The starting design was a 65-residue minibinder whose two helices, joined by a loop, lay against a 4Fe-4S dicluster domain-containing protein from Coriobacteriia.

Target sequence: MTVKPQPTASAKEGSSKRRQFGFSFDQNLCTGCRTCEMACKDYHHLGAGVAYRTIHEFAGGNWQQNSDGSWQQDVFAFYVSMSCNHCSNPACLRFCPSDSIAKGEDGFVVVNSDTCVGCQSCMMACPYHAPRFDEAIGKTVKCDGCQARIDQGLGPVCVEACPQRALGFDVYARLSDSPAVTEQVGMMPDPEITQPNYAISPSEFACGPLSEGVRLLNCREV

Starting binder: GKEELLESFEKIMRLAMKIIKEEYLYEESPFEAQQLNYKIMEKFEGLIKYIKKTHKEILKKYFGQ

Folding the sequences together gives this model.
């Protein structure tokens, strides 16, 4: 059963209502398999060195020796599947000197490649490092919410490809309408900075006292 | 000229990124690095707003807007 975003038929009349689509992510379901990452690269024909969605691998816990010489361990791991959060107050848009970044009627934040000058200000400004520089064209590229798929009544390719169903997609108000979700786990930026549209069902290890000493394992990849 | 201003902005941004990588580069948390980058961008927001106005005029000229 495919999960479809909220369809709208109003675009032809120019009376589109503003919507804010967003993503959800259940850390308790994700296995870190990277299928979402590869599906995104395949769909968008991304070259080597450019990725829109990446898996951040986190770990914590230690090995401890008991007084009798035996060992105990409380090591754990969890993941965050990170891409553009199509923020409600996007820093990339705010700091683009050529006005090449816009927030559309469905809430997706997209780059106009025709006007982008390649200065990389958006990459430096985004707390989530979502915009990337494509050296082949000398311009910024980033996740566009899979808008073309949304227009056809399909879901984003990363969501539909996730074998564990850890990624979700919907009108953000429905995803965030729960006290069990958060917009920030562990080391992620303060959500008040850009107001990301990313609702996370956290692992117990990603929040609270158990998150002390958590470290990112794959910083060179993300 | 306006082209010189855009070049200066790009040089400032590249220098800021290099400084962060060399003096404050974290190996364990890319989020901390990006938050530092964001704080740098905030310091240059006034310049960015000025360039945005000036650059937009140049783009209108070259793209017929």
């Amino acid at each position: 059963m495919t999960v479809k975003p909220q369809p709208t038929a109003s675009a032809k009349e120019g009376s589109s209502k503003r919507r804010q689509f967003g993503f959800s992510f259940d850390q308790n379901l994700c296995t870190g398999c990277r299928t979402c990452e590869m599906a995104c690269k395949d769909y968008h024909h991304l070259g080597a060195g450019v990725a829109y969605r990446t898996i951040h691998e986190f770990a914590g816990g230690n090995w401890q020796q008991n007084s009798d010489g035996s060992w105990q361990q409380d090591v754990f791991a969890f993941y965050v599947s990170m891409s553009c959060n199509h923020c409600s107050n996007p820093a990339c848009l705010r700091f683009c000197p050529s006005d090449s970044i816009a927030k559309g009627e469905d809430g997706f934040v997209v780059v106009n490649s025709d006007t982008c000058v390649g200065c990389q200000s958006c990459m430096m400004a985004c707390p989530y490092h979502a915009p990337r520089f494509d050296e082949a064209i000398g311009k910024t590229v980033k996740c566009d919410g899979c808008q073309a798929r949304i227009d056809q009544g399909l879901g984003p390719v990363c969501v539909e490809a996730c074998p564990q169903r850890a990624l979700g997609f919907d009108v953000y108000a429905r995803l965030s309408d729960s006290p069990a979700v958060t917009e920030q786990v562990g080391m992620m930026p303060d959500p008040e900075i850009t107001q990301p549209n990313y609702a996370i069902s956290p692992s117990e290890f990603a929040c609270g006292p158990l998150s002390e000493g958590v470290r990112l394992l794959n910083c060179r990849e993300v | 000229g306006k082209e010189e201003l855009l070049e200066s902005f790009e040089k400032i941004m590249r220098l800021a990124m290099k400084i962060i990588k060399e003096e404050y580069l974290y190996e364990e948390s890319p989020f901390e690095a990006q938050q530092l980058n964001y704080k740098i961008m905030e310091k240059f927001e006034g310049l960015i707003k000025y360039i945005k106005k000036t650059h937009k005029e140049i783009l209108k000229k070259y793209f017929g807007q």

Every structure here was predicted, and every binding outcome was inferred from those predictions rather than measured.

Helix 2 supplied most of the interface. Near its beginning, binder F31 sat among target H56, M82, M187, M188 and P189. Its middle covered target R94 and F95, and farther along, binder K52 and K56 paired with target D99. Helix 1 leaned on target M124. Each step placed one or two mutations in the template, meaning the best design so far, and was judged against it.

The predicted verdict on N37H+F63M was reduced binding. Both positions lay in helix 2. Histidine at 37 rested on target M124 as asparagine had, and neither side chain at 63 kept steady contact with the target. The contacts did not explain the decline, and the pair was dropped.

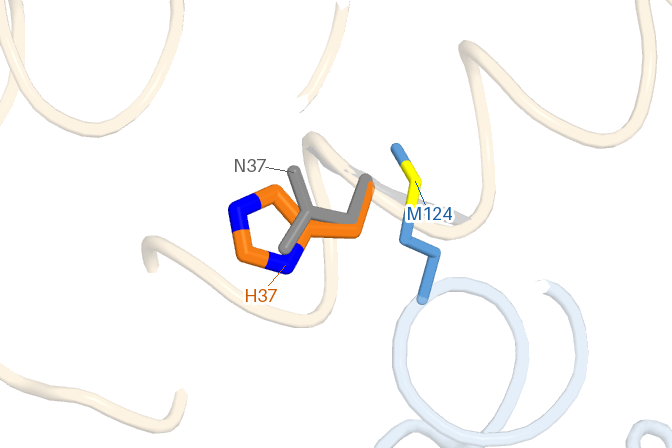
N37H beside target M124, with the old side chain gray, the new one orange and the target blue. These views use one predicted model apiece and draw its polar contacts as dashes; the discussion ignores those that don't recur across predictions.

Q34S+Y38W, when placed in the template, shifted predicted binding unfavorably. Binder Q34 had hydrogen-bonded from helix 2 to the backbone of target M123 and C126, whereas the shorter serine kept only a contact with target P127. One turn along, tryptophan preserved the nonpolar packing of Y38 but lost its hydrogen bond to target R94. Either loss could have mattered, and neither mutation was kept.

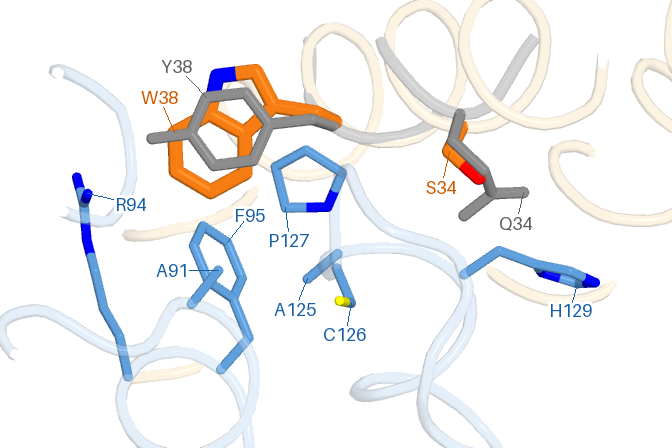
Q34S+Y38W with target A91, R94, F95, A125, C126, P127 and H129.

K52R seemed to help binding in the prediction. The helix 2 lysine had lain against target P97 and formed a salt bridge with target D99. Arginine did both and added hydrogen bonds to the backbone of target R94 and C96, while helix 1 also picked up contacts. A guanidinium group can donate hydrogen bonds in several directions, which probably suited a site offering both an acid and backbone carbonyls. This variant became the template.

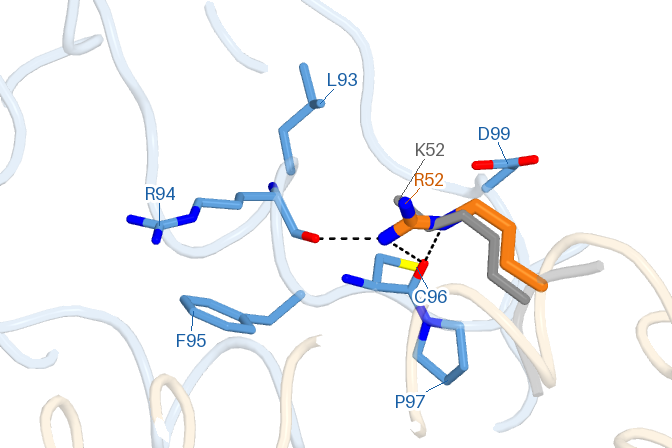
K52R with target L93 through P97 and D99.

The computed verdict on R52E was greatly reduced binding. The variant could not be placed reliably on the target, so its contacts were unknown. Glutamate could not replace the hydrogen bonds that arginine donated, and its charge would be expected to repel target D99. R52 stayed.

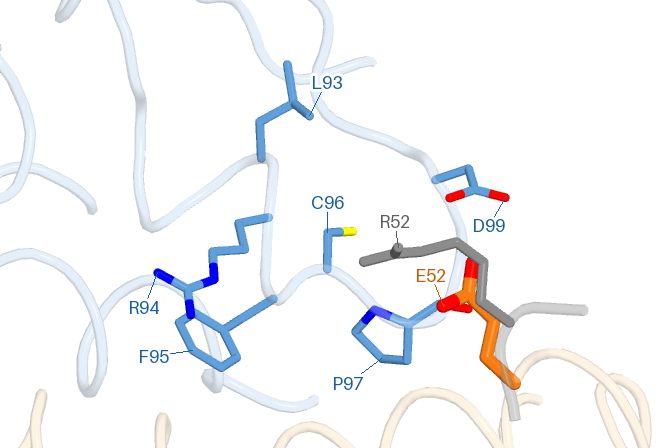
R52E with target L93 through P97 and D99.

Placing Y50E+K56R in the template shifted modelled binding favorably. In helix 2, position 50 had no lasting target contact before or after, and R56 kept the lysine's salt bridge to target D99 while giving up its packing on target S98 and D99. Helix 1 traded contacts, with binder E10 reaching target V117 and binder M13 settling on target P97 and S98 as binder F9 let go. Neither mutation could be credited alone, and both were carried forward.

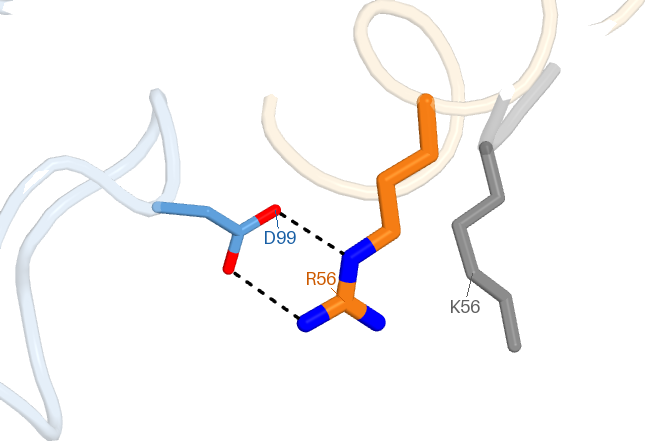
K56R near target D99, with the old binder laid onto the new pose.

R52L appeared to hurt predicted binding badly. Leucine still touched target P97, but it could form neither the salt bridge to target D99 nor the hydrogen bonds to the target backbone. The binder shifted, and helix 1 lost its newly gained contacts. Nonpolar packing alone seemed insufficient at this position, and the template kept arginine.

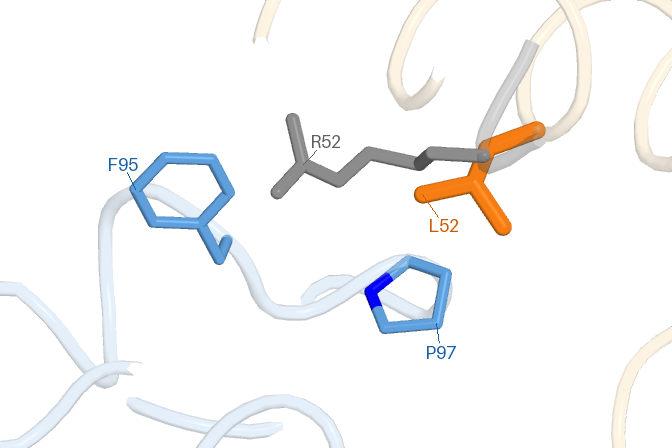
R52L near target F95 and P97, with the old binder laid onto the new pose.

For R14W+E45W, the predicted verdict was much weaker binding. In the template, R14 of helix 1 had hydrogen-bonded to the backbone of target V117, and E45 of helix 2 had formed a salt bridge with target R94. No dependable arrangement emerged for the variant. Two bulky rings in place of charged groups may have caused crowding as well as removing polar contacts, but their effects could not be separated. Both were discarded.

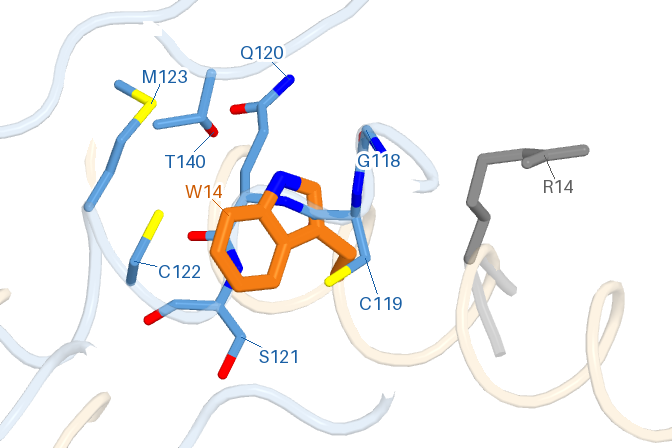
R14W near target G118 through M123 and T140, with the variant laid onto the earlier pose.

I48L, once in the template, left predicted binding about where it was. Leucine lay against target F95 from helix 2, just as isoleucine had. The two side chains are equal in size and differ in branching, and the aromatic ring apparently accepted either shape. The template retained I48.

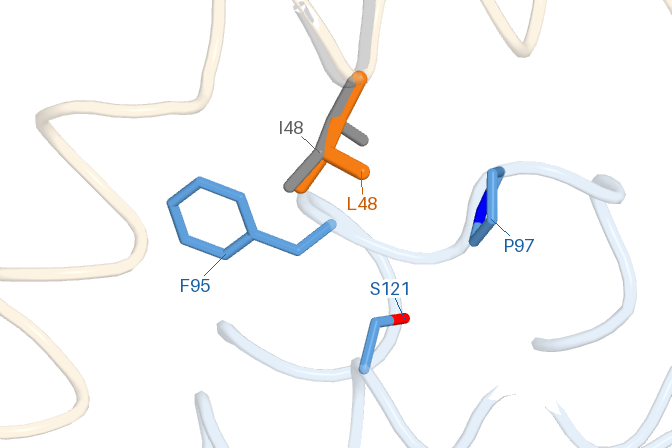
I48L with target F95, P97 and S121.

E45H seemed to weaken modelled binding. Histidine maintained the contact with target F95 but lost the salt bridge to target R94. Because histidine is mostly uncharged at neutral pH, it was probably a poorer partner for that arginine. New contacts from binder I51 and R52 did not appear to compensate, and the mutation was set aside.

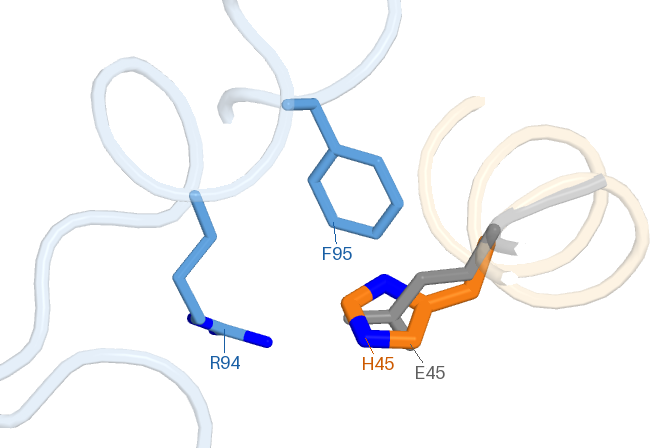
E45H with target R94 and F95.

The verdict on M41E was a large drop in predicted binding. From the middle of helix 2, methionine had nestled among target F95, S121, M124 and A125. Glutamate kept only F95 of these and paired with target R94, while binder E42 lost its own salt bridge to that arginine and binder Q34 lost its hydrogen bonds to the target backbone. The new ion pair thus displaced an existing one and probably left a largely nonpolar patch poorly filled. M41 remained.

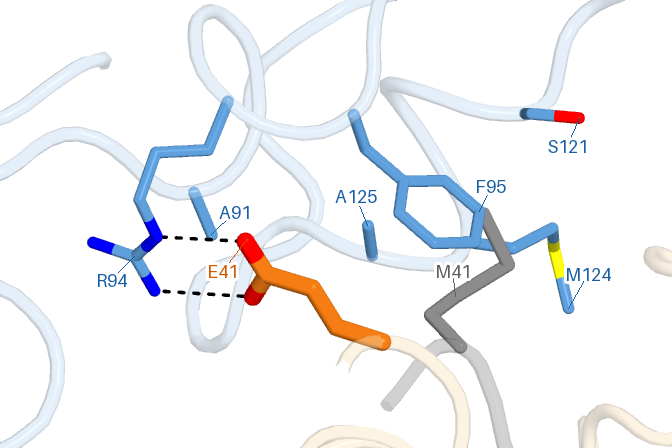
M41E with target A91, R94, F95, S121, M124 and A125.

Introducing E32D+E45D into helix 2 left computed binding essentially unmoved. Either acid at 32 only grazed target M187. Aspartate at 45, although one methylene shorter, preserved both the salt bridge to target R94 and the contact with target F95. Set beside E45H, this suggested that charge mattered more than length there. The template did not change.

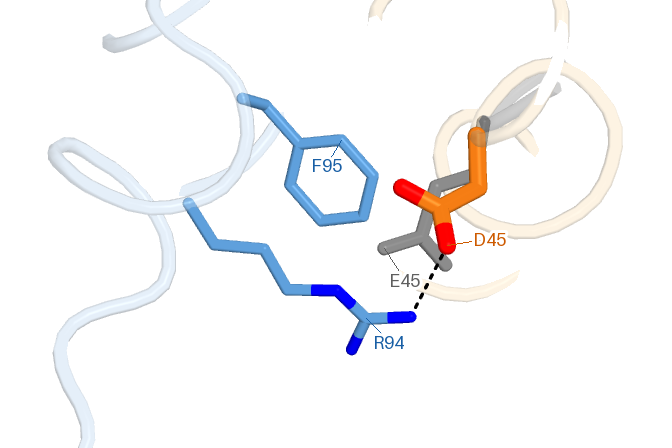
E45D with target R94 and F95.

E45L+R52K looked harmful to predicted binding. Leucine rested on target F95 with no charge to offer target R94, and binder E42 lost its salt bridge to that residue too. Lysine at 52 still paired with target D99 but lacked arginine's hydrogen bonds to the target backbone. Both losses agreed with earlier single mutations, though their shares here were unknown, and the pair was rejected.

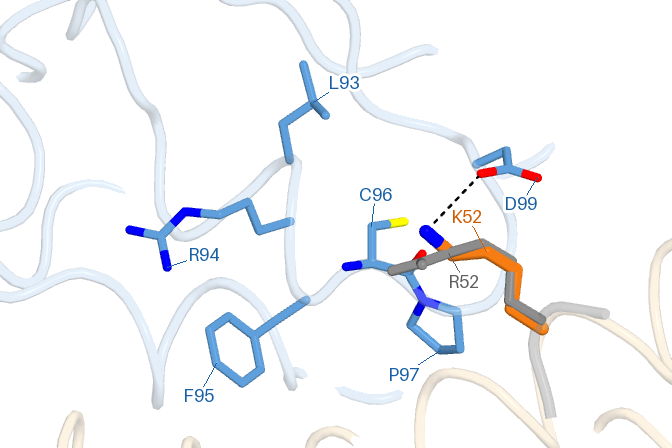
R52K with target L93 through P97 and D99.

The modelled verdict on P30T was greatly improved binding. In the loop between the binder's helices, proline had touched target L216, C219 and V222, whereas threonine touched only L216. The gains appeared nearby: binder S29 met target H129 and hydrogen-bonded to the backbone of target V222, and binder L25 replaced Y24 against target M124. Proline restricts the backbone, so its removal may have let the loop settle more favorably. T30 entered the template.

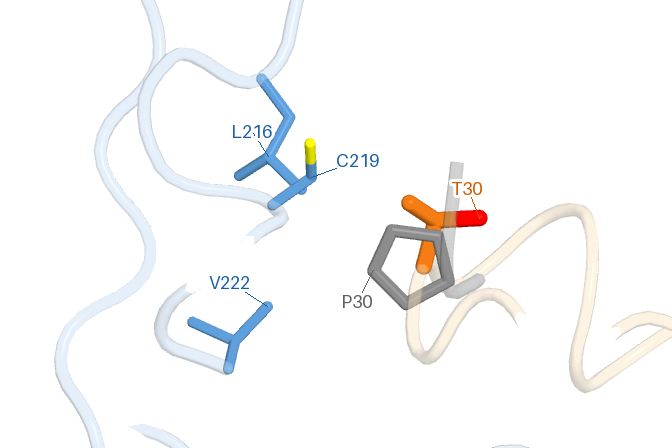
P30T with target L216, C219 and V222.

M41Y, when placed in this template, left predicted binding much as before. Tyrosine covered the same target residues as methionine, namely F95, S121, M124 and A125, while some helix 1 contacts rearranged. Unlike glutamate, it offered a large uncharged surface, which seemed to be what the patch required. With no clear advantage for tyrosine, M41 was kept.

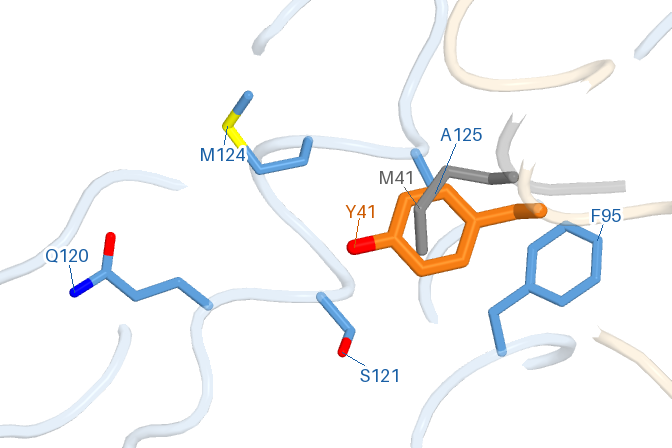
M41Y with target F95, Q120, S121, M124 and A125.

L25V+F31N seemed to damage computed binding severely. The shorter valine in the binder's loop no longer held target M124. Binder F31 had fitted among target H56, F58, M82, M187, M188 and P189, but asparagine merely brushed the last three. Withdrawing a ring from this mostly hydrophobic pocket was a plausible cause, although no variant separated it from the loop mutation. Neither was adopted.

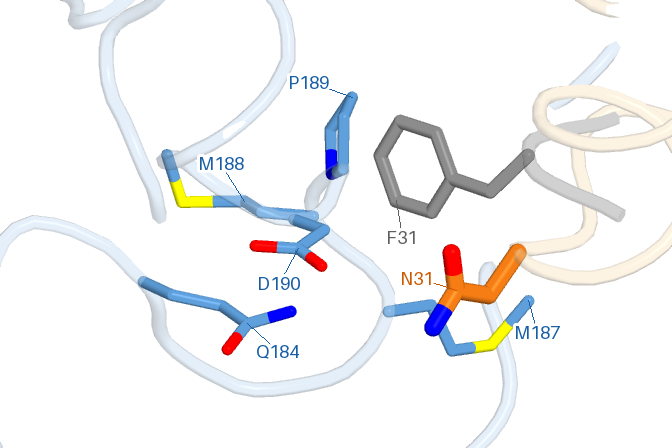
F31N near target Q184 and M187 through D190, with the old binder laid onto the new pose.

On E10D+E32V, the predicted verdict was sharply reduced binding. E10 in helix 1 had lain against target V117, and E32 in helix 2 against target M187, and the shorter replacements scarcely reached either partner. Binder M13, L25 and S29 also lost contacts. Reach may have mattered, but a shorter acid at 32 had been tolerated in an earlier template, and these modest changes did not fully explain so large a decline. The pair was dropped.

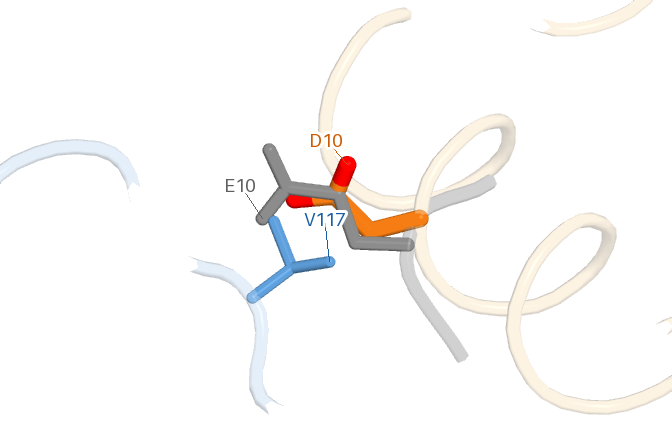
E10D with target V117.

The best design of the series carried P30T+Y50E+K52R+K56R. Its predicted binding was far better than that of the start, and its interface was modelled with confidence.

Final binder: GKEELLESFEKIMRLAMKIIKEEYLYEESTFEAQQLNYKIMEKFEGLIKEIRKTHREILKKYFGQ

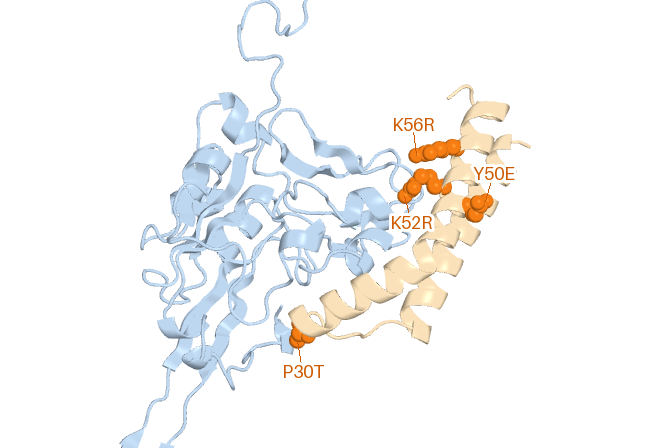
The whole final complex, with the target pale blue, the binder pale orange and the side chains that differ from the start as orange spheres.

Taken together, the predictions favored a binder whose second helix combined nonpolar packing with well-placed charges. Binder position 41 suited a large uncharged side chain, methionine or tyrosine, against target F95 and M124, and position 48 accepted isoleucine or leucine. Position 45 favored an acid of either length facing target R94. Arginine did best at 52, where it engaged both target D99 and the nearby backbone, and a basic residue at 56 shared that aspartate. In the binder's loop, threonine at 30 was strongly preferred to proline.

The favored interface also kept binder F31 in its hydrophobic pocket, Q34 and Y38 as hydrogen-bonding partners, E10 and R14 along the target loop around V117, and L25 and E32 against target methionines, although the evidence for these came from paired mutations. The predictions argued against an acid at 41, an acidic or purely nonpolar residue at 52, losing the negative charge at 45 and, less certainly, small polar replacements at 31 and 34.